The nanobody described here covers a mixed surface on its target, a bacterial FeS cluster biogenesis domain-containing protein. A short helix and a neighboring strand present a largely nonpolar patch, bordered by loops that carry acidic and basic side chains.

Target sequence: MKQKQIFEITDNAAKQIIKSSESTDSKDWPLRIAVNVSEDGKFNYLMGFDQSKEEDLRLKINSVEIIISPDSMIHLKNCKLDFVELDKGKGTREFIFLNPNDPAYTPPDDSLDENITHDL

Starting nanobody sequence: QLQLVESGGGLVQPGGSLRLSCEASGFTLSNHAMGWYRQAPGKQRELVAFIIDEESIYYADSVKGRFTISRDNAKNTVYLQMNSLRPEDTAIYYCAALLLRGGKFKLYWGKGTPVTVSS

Residues are numbered sequentially along each chain, not by an antibody scheme. In the starting design, CDR3 residues Leu98, Phe105 and Leu107 lie against the target helix at Pro70, Asp71 and Ile74. From CDR2, Phe50 and Ile52 also reach this helix, Asp53 forms a salt bridge with target Lys77, and Tyr58 runs along the target strand from Leu57 to Leu59. Framework residues meet target Glu54, Glu55 and Leu57.

All structures are computed, and each change in binding is a model's assessment of the predicted interface, not a measurement. Each step applies one or two substitutions to the reference, the best design up to that point.

## Step 1: F105D

The F105D variant's affinity for the target is estimated to be lower than that of the starting design. Phe105 in CDR3 rests against target Asp71 and Ile74, whereas the variant cannot be placed reliably on the target. Trading an aromatic ring for a short carboxylate may cost nonpolar contact, at least in this sequence background. The starting design remains the reference.

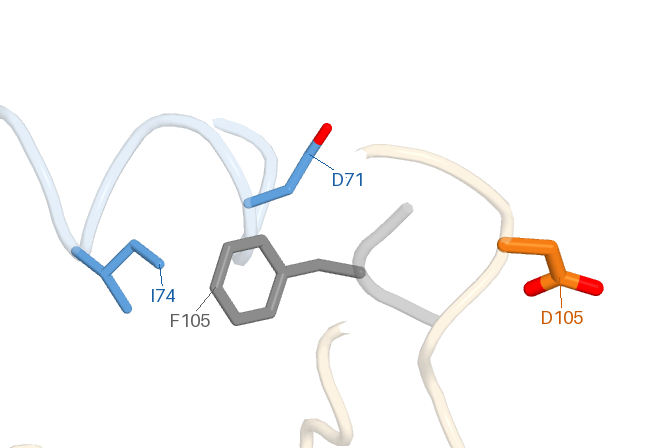
F105D overlaid on the earlier pose, with the old side chain in gray, the new one in orange, and target Asp71 and Ile74 in blue. Each close-up shows one of several predicted models, with close polar atoms joined by dashes; only those that persist from model to model count as bonds in the text.

## Step 2: Y59F/L98H

With Y59F/L98H, predicted binding comes out weaker than for the reference. Tyr59 in CDR2 has no consistent target contact, while Leu98 in CDR3 sits on target Pro70 and Ile74. The variant's binding mode is uncertain. A polar imidazole plausibly suits these nonpolar residues less well than leucine, but the two substitutions are not separated. Neither is kept.

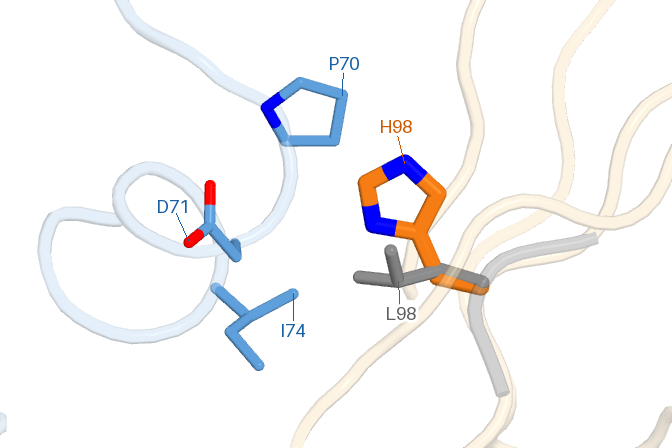
L98H overlaid on the earlier pose, beside target Pro70, Asp71 and Ile74.

## Step 3: A33V/E55N

Under A33V/E55N, the computed affinity moves downward. Ala33 in CDR1 only grazes target Ile74, and the binder's Glu55 in CDR2 has no steady partner at this stage. No dependable complex emerges for the variant, so added bulk and lost charge both remain possible causes. The reference is unchanged.

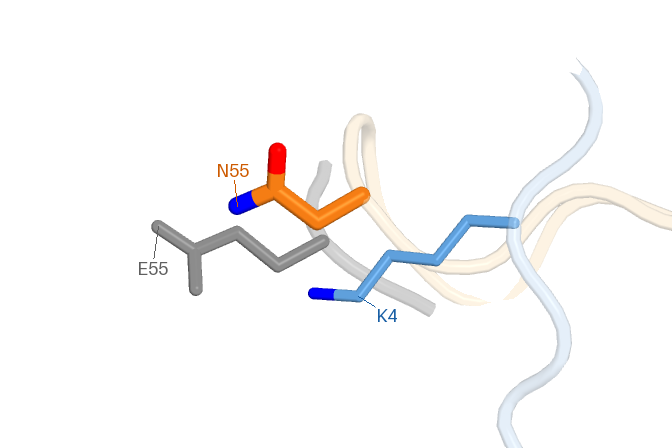
The binder's E55N substitution, shown with target Lys4.

## Step 4: L29V/F105D

With L29V/F105D in place, the target is predicted to be engaged far better than by the reference. Neither leucine nor valine at CDR1 position 29 makes steady contact with the target, and Asp105 only brushes target Asp71 and Ile74, against which Phe105 is packed. These contacts do not explain the gain.

Because F105D alone is unfavorable in step 1, L29V makes the difference when Asp105 is present, perhaps by altering how the binder's loops settle. Its effect alongside Phe105 is untested. The double variant becomes the reference.

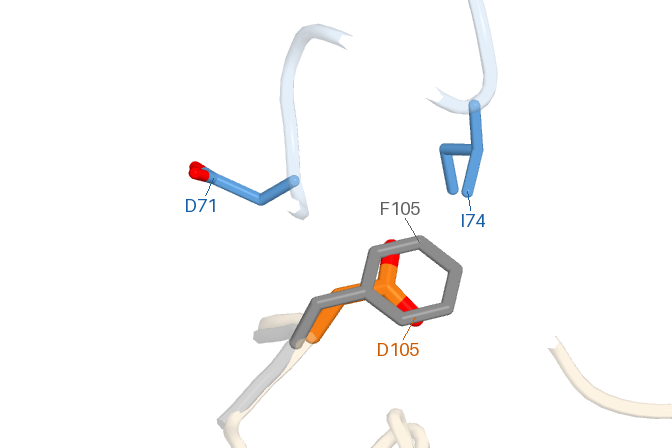
F105D, shown with target Asp71 and Ile74.

## Step 5: L98I

L98I amounts to a large downgrade in predicted binding. Ile98 touches target Pro70 and Ile74 just as leucine does. Elsewhere, binder Phe50 gains contact with target Met73 and Ile74, and binder Asp105 settles against that same isoleucine. The contacts alone therefore do not account for the loss. Isoleucine branches closer to the backbone, which may change how CDR3 fits the helix. Leu98 is retained.

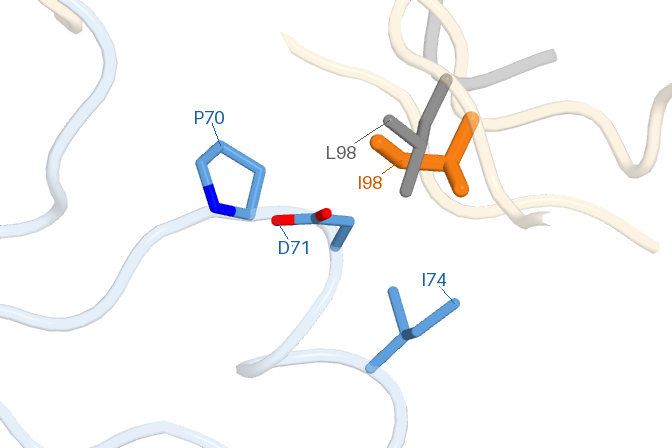
L98I, shown with target Pro70, Asp71 and Ile74.

## Step 6: D105E

With D105E, affinity for the target is expected to increase. Where Asp105 scarcely reaches target Asp71 and Ile74, Glu105 lies against both. The charge is unchanged, so the benefit probably comes from the extra methylene, which adds reach and some nonpolar surface and may let the carboxylate turn away from target Asp71. The substitution is carried forward.

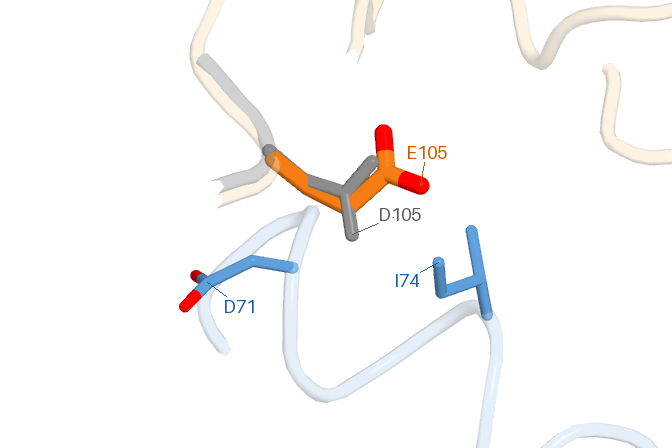
D105E beside target Asp71 and Ile74.

## Step 7: S56E

The S56E variant's affinity is estimated to be far lower than that of the reference. Ser56 in CDR2 now sits against target Ile6 and Lys77, and the glutamate variant has no well-defined placement. Although a nearby lysine might seem to invite an acid, binder Asp53 already pairs with it. A longer, charged side chain may crowd that arrangement. Ser56 stays.

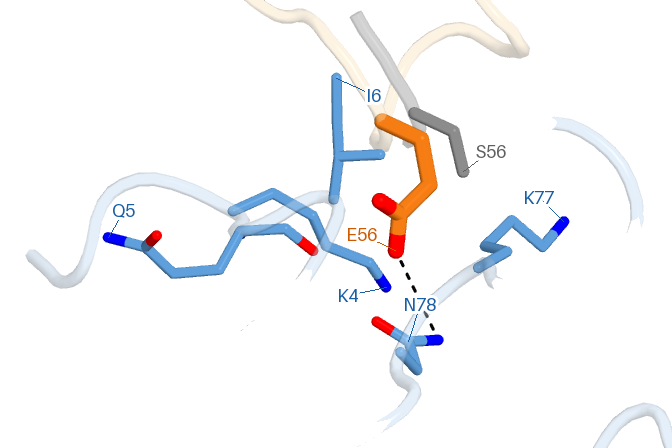
S56E, shown with target Lys4, Gln5, Ile6, Lys77 and Asn78.

## Step 8: S56H

With S56H, modelled binding comes out weaker than for the reference. His56 keeps the contacts with target Ile6 and Lys77 and adds packing and a hydrogen bond with target Asn78. However, the salt bridge from binder Asp53 to target Lys77 disappears. The new bond apparently does not repay that loss, and together with step 7 this suggests limited room at position 56. The reference is unchanged.

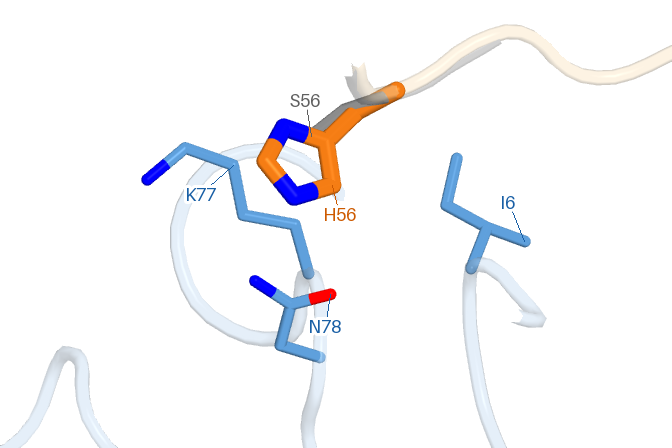
S56H among target Ile6, Lys77 and Asn78.

## Step 9: I52F

Under I52F, the predicted affinity moves upward. Ile52 in CDR2 contacts target Met73, Ile74 and Lys77. Phe52 keeps these partners and extends to target Ile6, Leu57 and Pro70, spanning helix and strand. Binder Phe50 gives up its contact with target Leu57, while binder Leu98 gains one with target Asp71. The broad, nonpolar ring probably fills this hydrophobic patch more completely than isoleucine can. This variant becomes the reference.

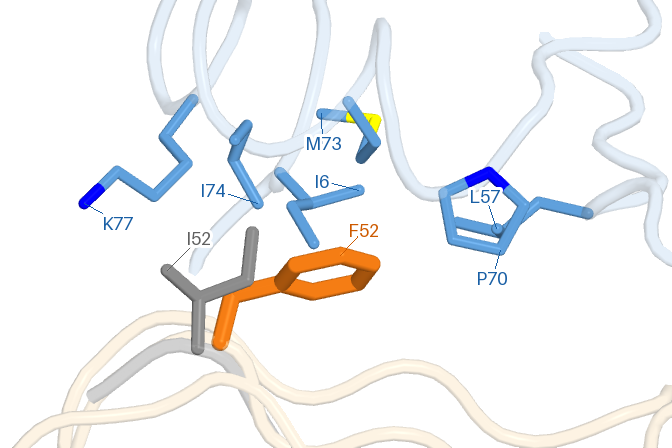
I52F among target Ile6, Leu57, Pro70, Met73, Ile74 and Lys77.

## Step 10: E55M

With E55M in place, the target is predicted to be engaged less well than by the reference. In the current complex, the binder's Glu55 forms a salt bridge with target Lys4, whereas Met55 finds no lasting contact. Methionine is similar in length but uncharged, so the lost ion pair is the likely cause. Glutamate is retained.

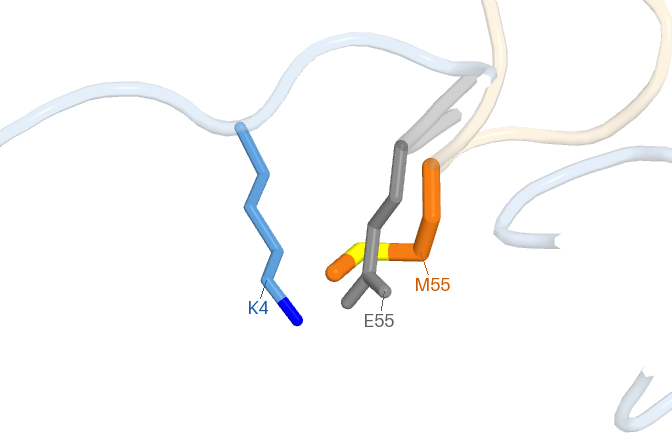
The binder's E55M substitution, shown with target Lys4.

## Step 11: L98R

L98R represents a large downgrade in computed binding. Leu98 covers target Pro70, Asp71 and Ile74, and the arginine variant yields no trustworthy complex. Arginine could in principle pair with the aspartate, but it would also bring a long, charged group onto a mostly nonpolar helix face, which is probably the greater cost. The substitution is not kept.

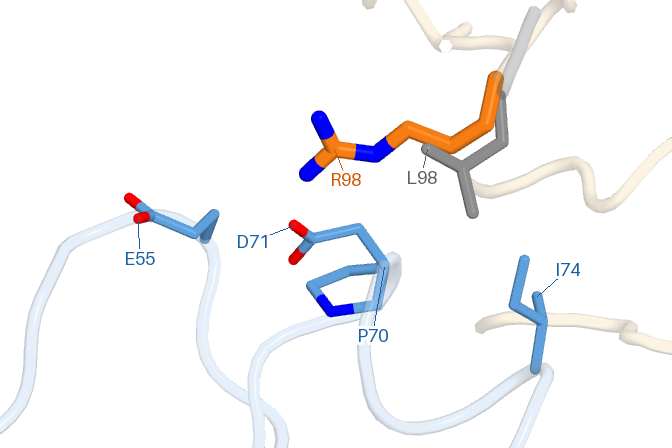
L98R overlaid on the earlier pose, with target Glu55, Pro70, Asp71 and Ile74.

## Step 12: F50Y

With F50Y, affinity for the target is expected to decrease sharply. Phe50 in CDR2 rests on target Pro70, and with tyrosine the binder's position becomes uncertain. The only addition is a hydroxyl, which suggests that the tip of the ring has too little room, or no hydrogen-bonding partner, for a polar group. Phe50 stays.

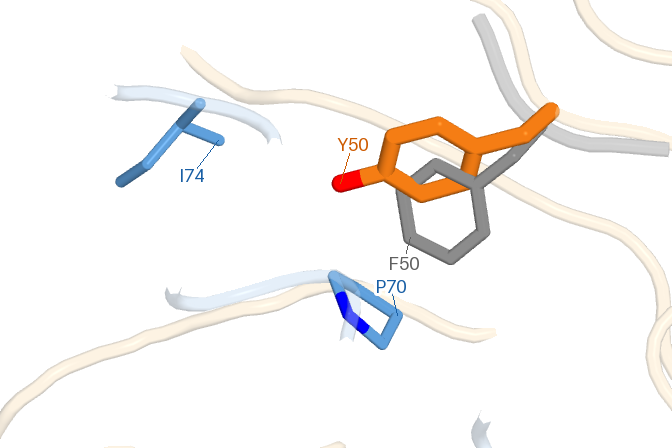
F50Y overlaid on the earlier pose, beside target Pro70 and Ile74.

## Step 13: F52Y/S56V

The F52Y/S56V variant's affinity is estimated to be much lower than that of the reference. Tyr52 forms a hydrogen bond to the backbone of target Pro70 and still lies against the helix and Lys77, but it loses target Ile6 and Leu57. Val56 has the same partners as serine, target Ile6 and Lys77. The hydroxyl may draw the ring off part of the patch, or valine may crowd its site; the pair does not distinguish these effects. Neither substitution is kept.

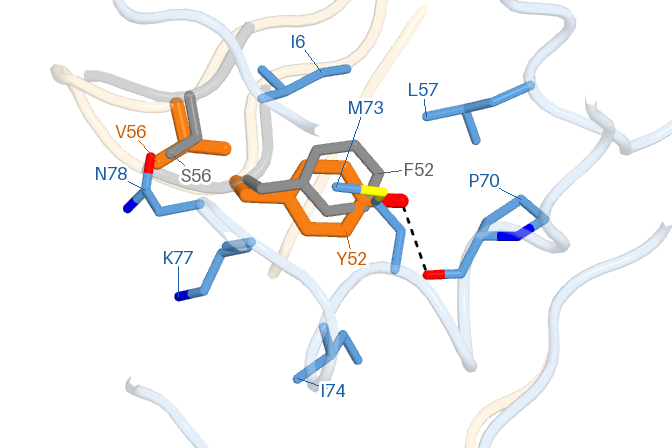
F52Y/S56V with target Ile6, Leu57, Pro70, Met73, Ile74, Lys77 and Asn78.

## Step 14: F52S/D53L

With F52S/D53L, predicted binding comes out far weaker than for the reference. The pair removes both the ring that spans the hydrophobic patch and the carboxylate that pairs with target Lys77, and no reliable binding mode remains. Either loss could matter, and their shares cannot be assigned. The reference is unchanged.

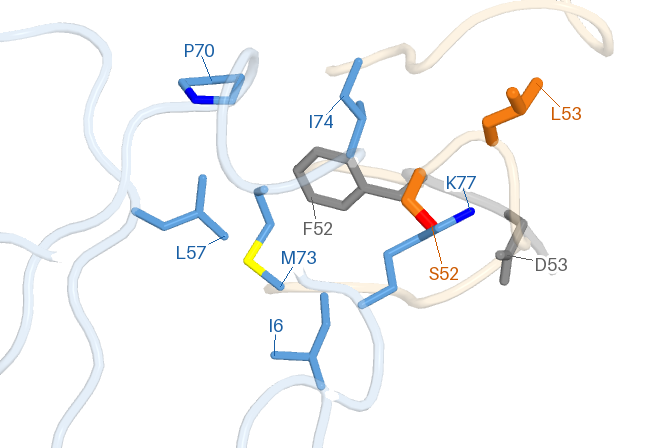
F52S/D53L overlaid on the earlier pose, with target Ile6, Leu57, Pro70, Met73, Ile74 and Lys77.

## Step 15: F52N

Under F52N, the computed affinity moves steeply downward. The broad packing of Phe52 across helix and strand gives way to a poorly defined complex. Binder Asp53 is intact here, so changing position 52 alone is enough for a large loss. A small, polar amide is presumably a poor match for the target's aliphatic side chains and methionine. Phe52 is retained.

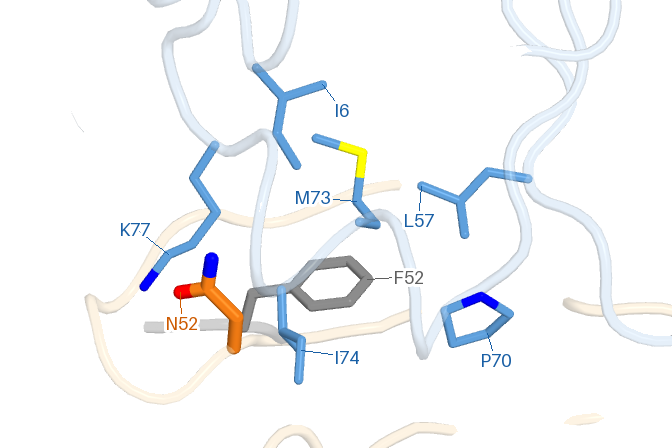
F52N overlaid on the earlier pose, among target Ile6, Leu57, Pro70, Met73, Ile74 and Lys77.

## Step 16: S56G/L98Y

With S56G/L98Y in place, modelled engagement of the target is far worse than for the reference. Ser56 contacts target Ile6 and Lys77 and Leu98 covers the helix, but the contacts of their replacements cannot be established. Glycine may loosen CDR2, and tyrosine may be too bulky for its site. The latter would fit the sensitivity of position 98, although it is not isolated here. Both substitutions are dropped.

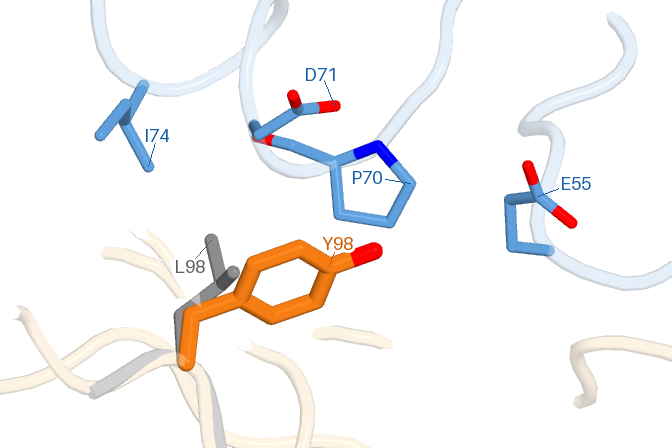
L98Y overlaid on the earlier pose, with target Glu55, Pro70, Asp71 and Ile74.

## Step 17: F52V/I57F

F52V/I57F is a large downgrade in predicted binding. In the reference, Phe52 reaches across the hydrophobic patch, while binder Ile57, also in CDR2, only skims target Ile6. The variant has no settled position on the target. Valine is nonpolar but probably too short to replace the ring, though an effect of the larger Phe57 cannot be excluded. The reference stands.

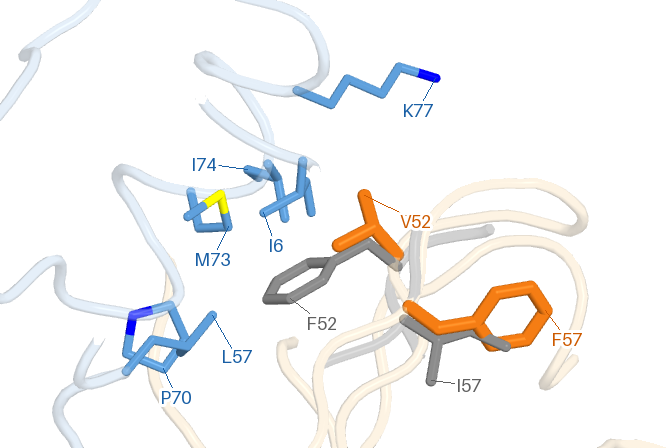
F52V/I57F with target Ile6, Leu57, Pro70, Met73, Ile74 and Lys77.

## Step 18: Y58D

With Y58D, affinity for the target is expected to fall greatly. Tyr58 in CDR2 lies along target Leu57, Arg58 and Leu59 and forms a hydrogen bond to the arginine's backbone. The aspartate variant cannot be positioned with confidence. Its short side chain probably cannot cover the strand, and any attraction to the arginine appears insufficient to compensate. Tyr58 is retained.

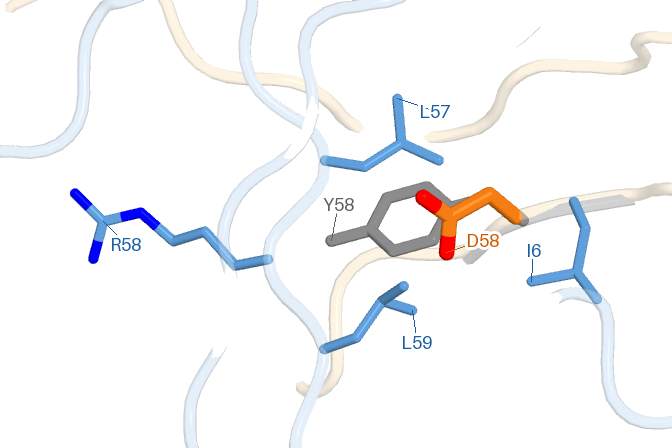
Y58D overlaid on the earlier pose, with target Ile6, Leu57, Arg58 and Leu59.

## Final design and target preferences

The best design of the series is the step 9 variant, L29V/I52F/F105E relative to the start. It is predicted to bind far better than the starting design, and its interface is modelled with confidence.

Final sequence: QLQLVESGGGLVQPGGSLRLSCEASGFTVSNHAMGWYRQAPGKQRELVAFIFDEESIYYADSVKGRFTISRDNAKNTVYLQMNSLRPEDTAIYYCAALLLRGGKEKLYWGKGTPVTVSS

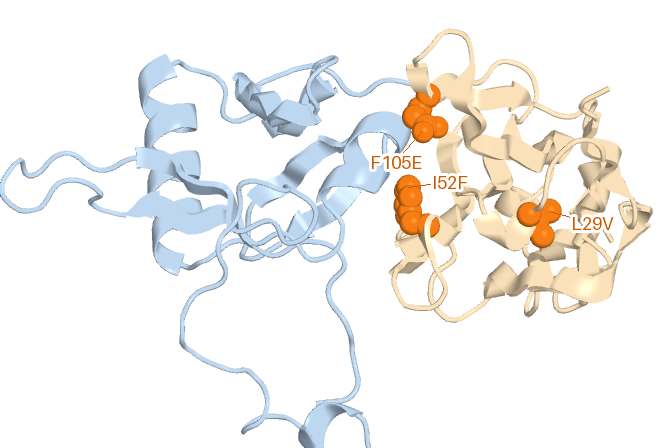
The final complex, with the target in pale blue, the binder in pale orange, and the side chains that differ from the start as orange spheres.

The predictions favor a closely fitted nonpolar center on the binder. Phenylalanine at position 52 spans the target's helix and strand, phenylalanine at 50 rests on target Pro70, and leucine at 98 covers the helix face, where even its isomer is disfavored. Tyrosine at 58 supplies both packing and a backbone hydrogen bond along the strand.

Around this center, the favored binder has acids at 53 and 55 to pair with target Lys77 and Lys4, respectively, and a small serine at 56. At 105, glutamate is preferred to aspartate and lies against target Ile74 in the final complex. It is accompanied by binder Val29, whose benefit appears indirect. Framework Tyr37, Gln44, Arg45 and Leu47 keep their contacts with target Glu54, Glu55 and Leu57, but their preferences are untested.

The predictions disfavor small or polar side chains at binder position 52, a hydroxyl on the ring at 50, altered shape or charge at 98, a short acid at 58, and loss of the charge at 55. Larger residues at 56 also fare poorly, even when they add a hydrogen bond to the target.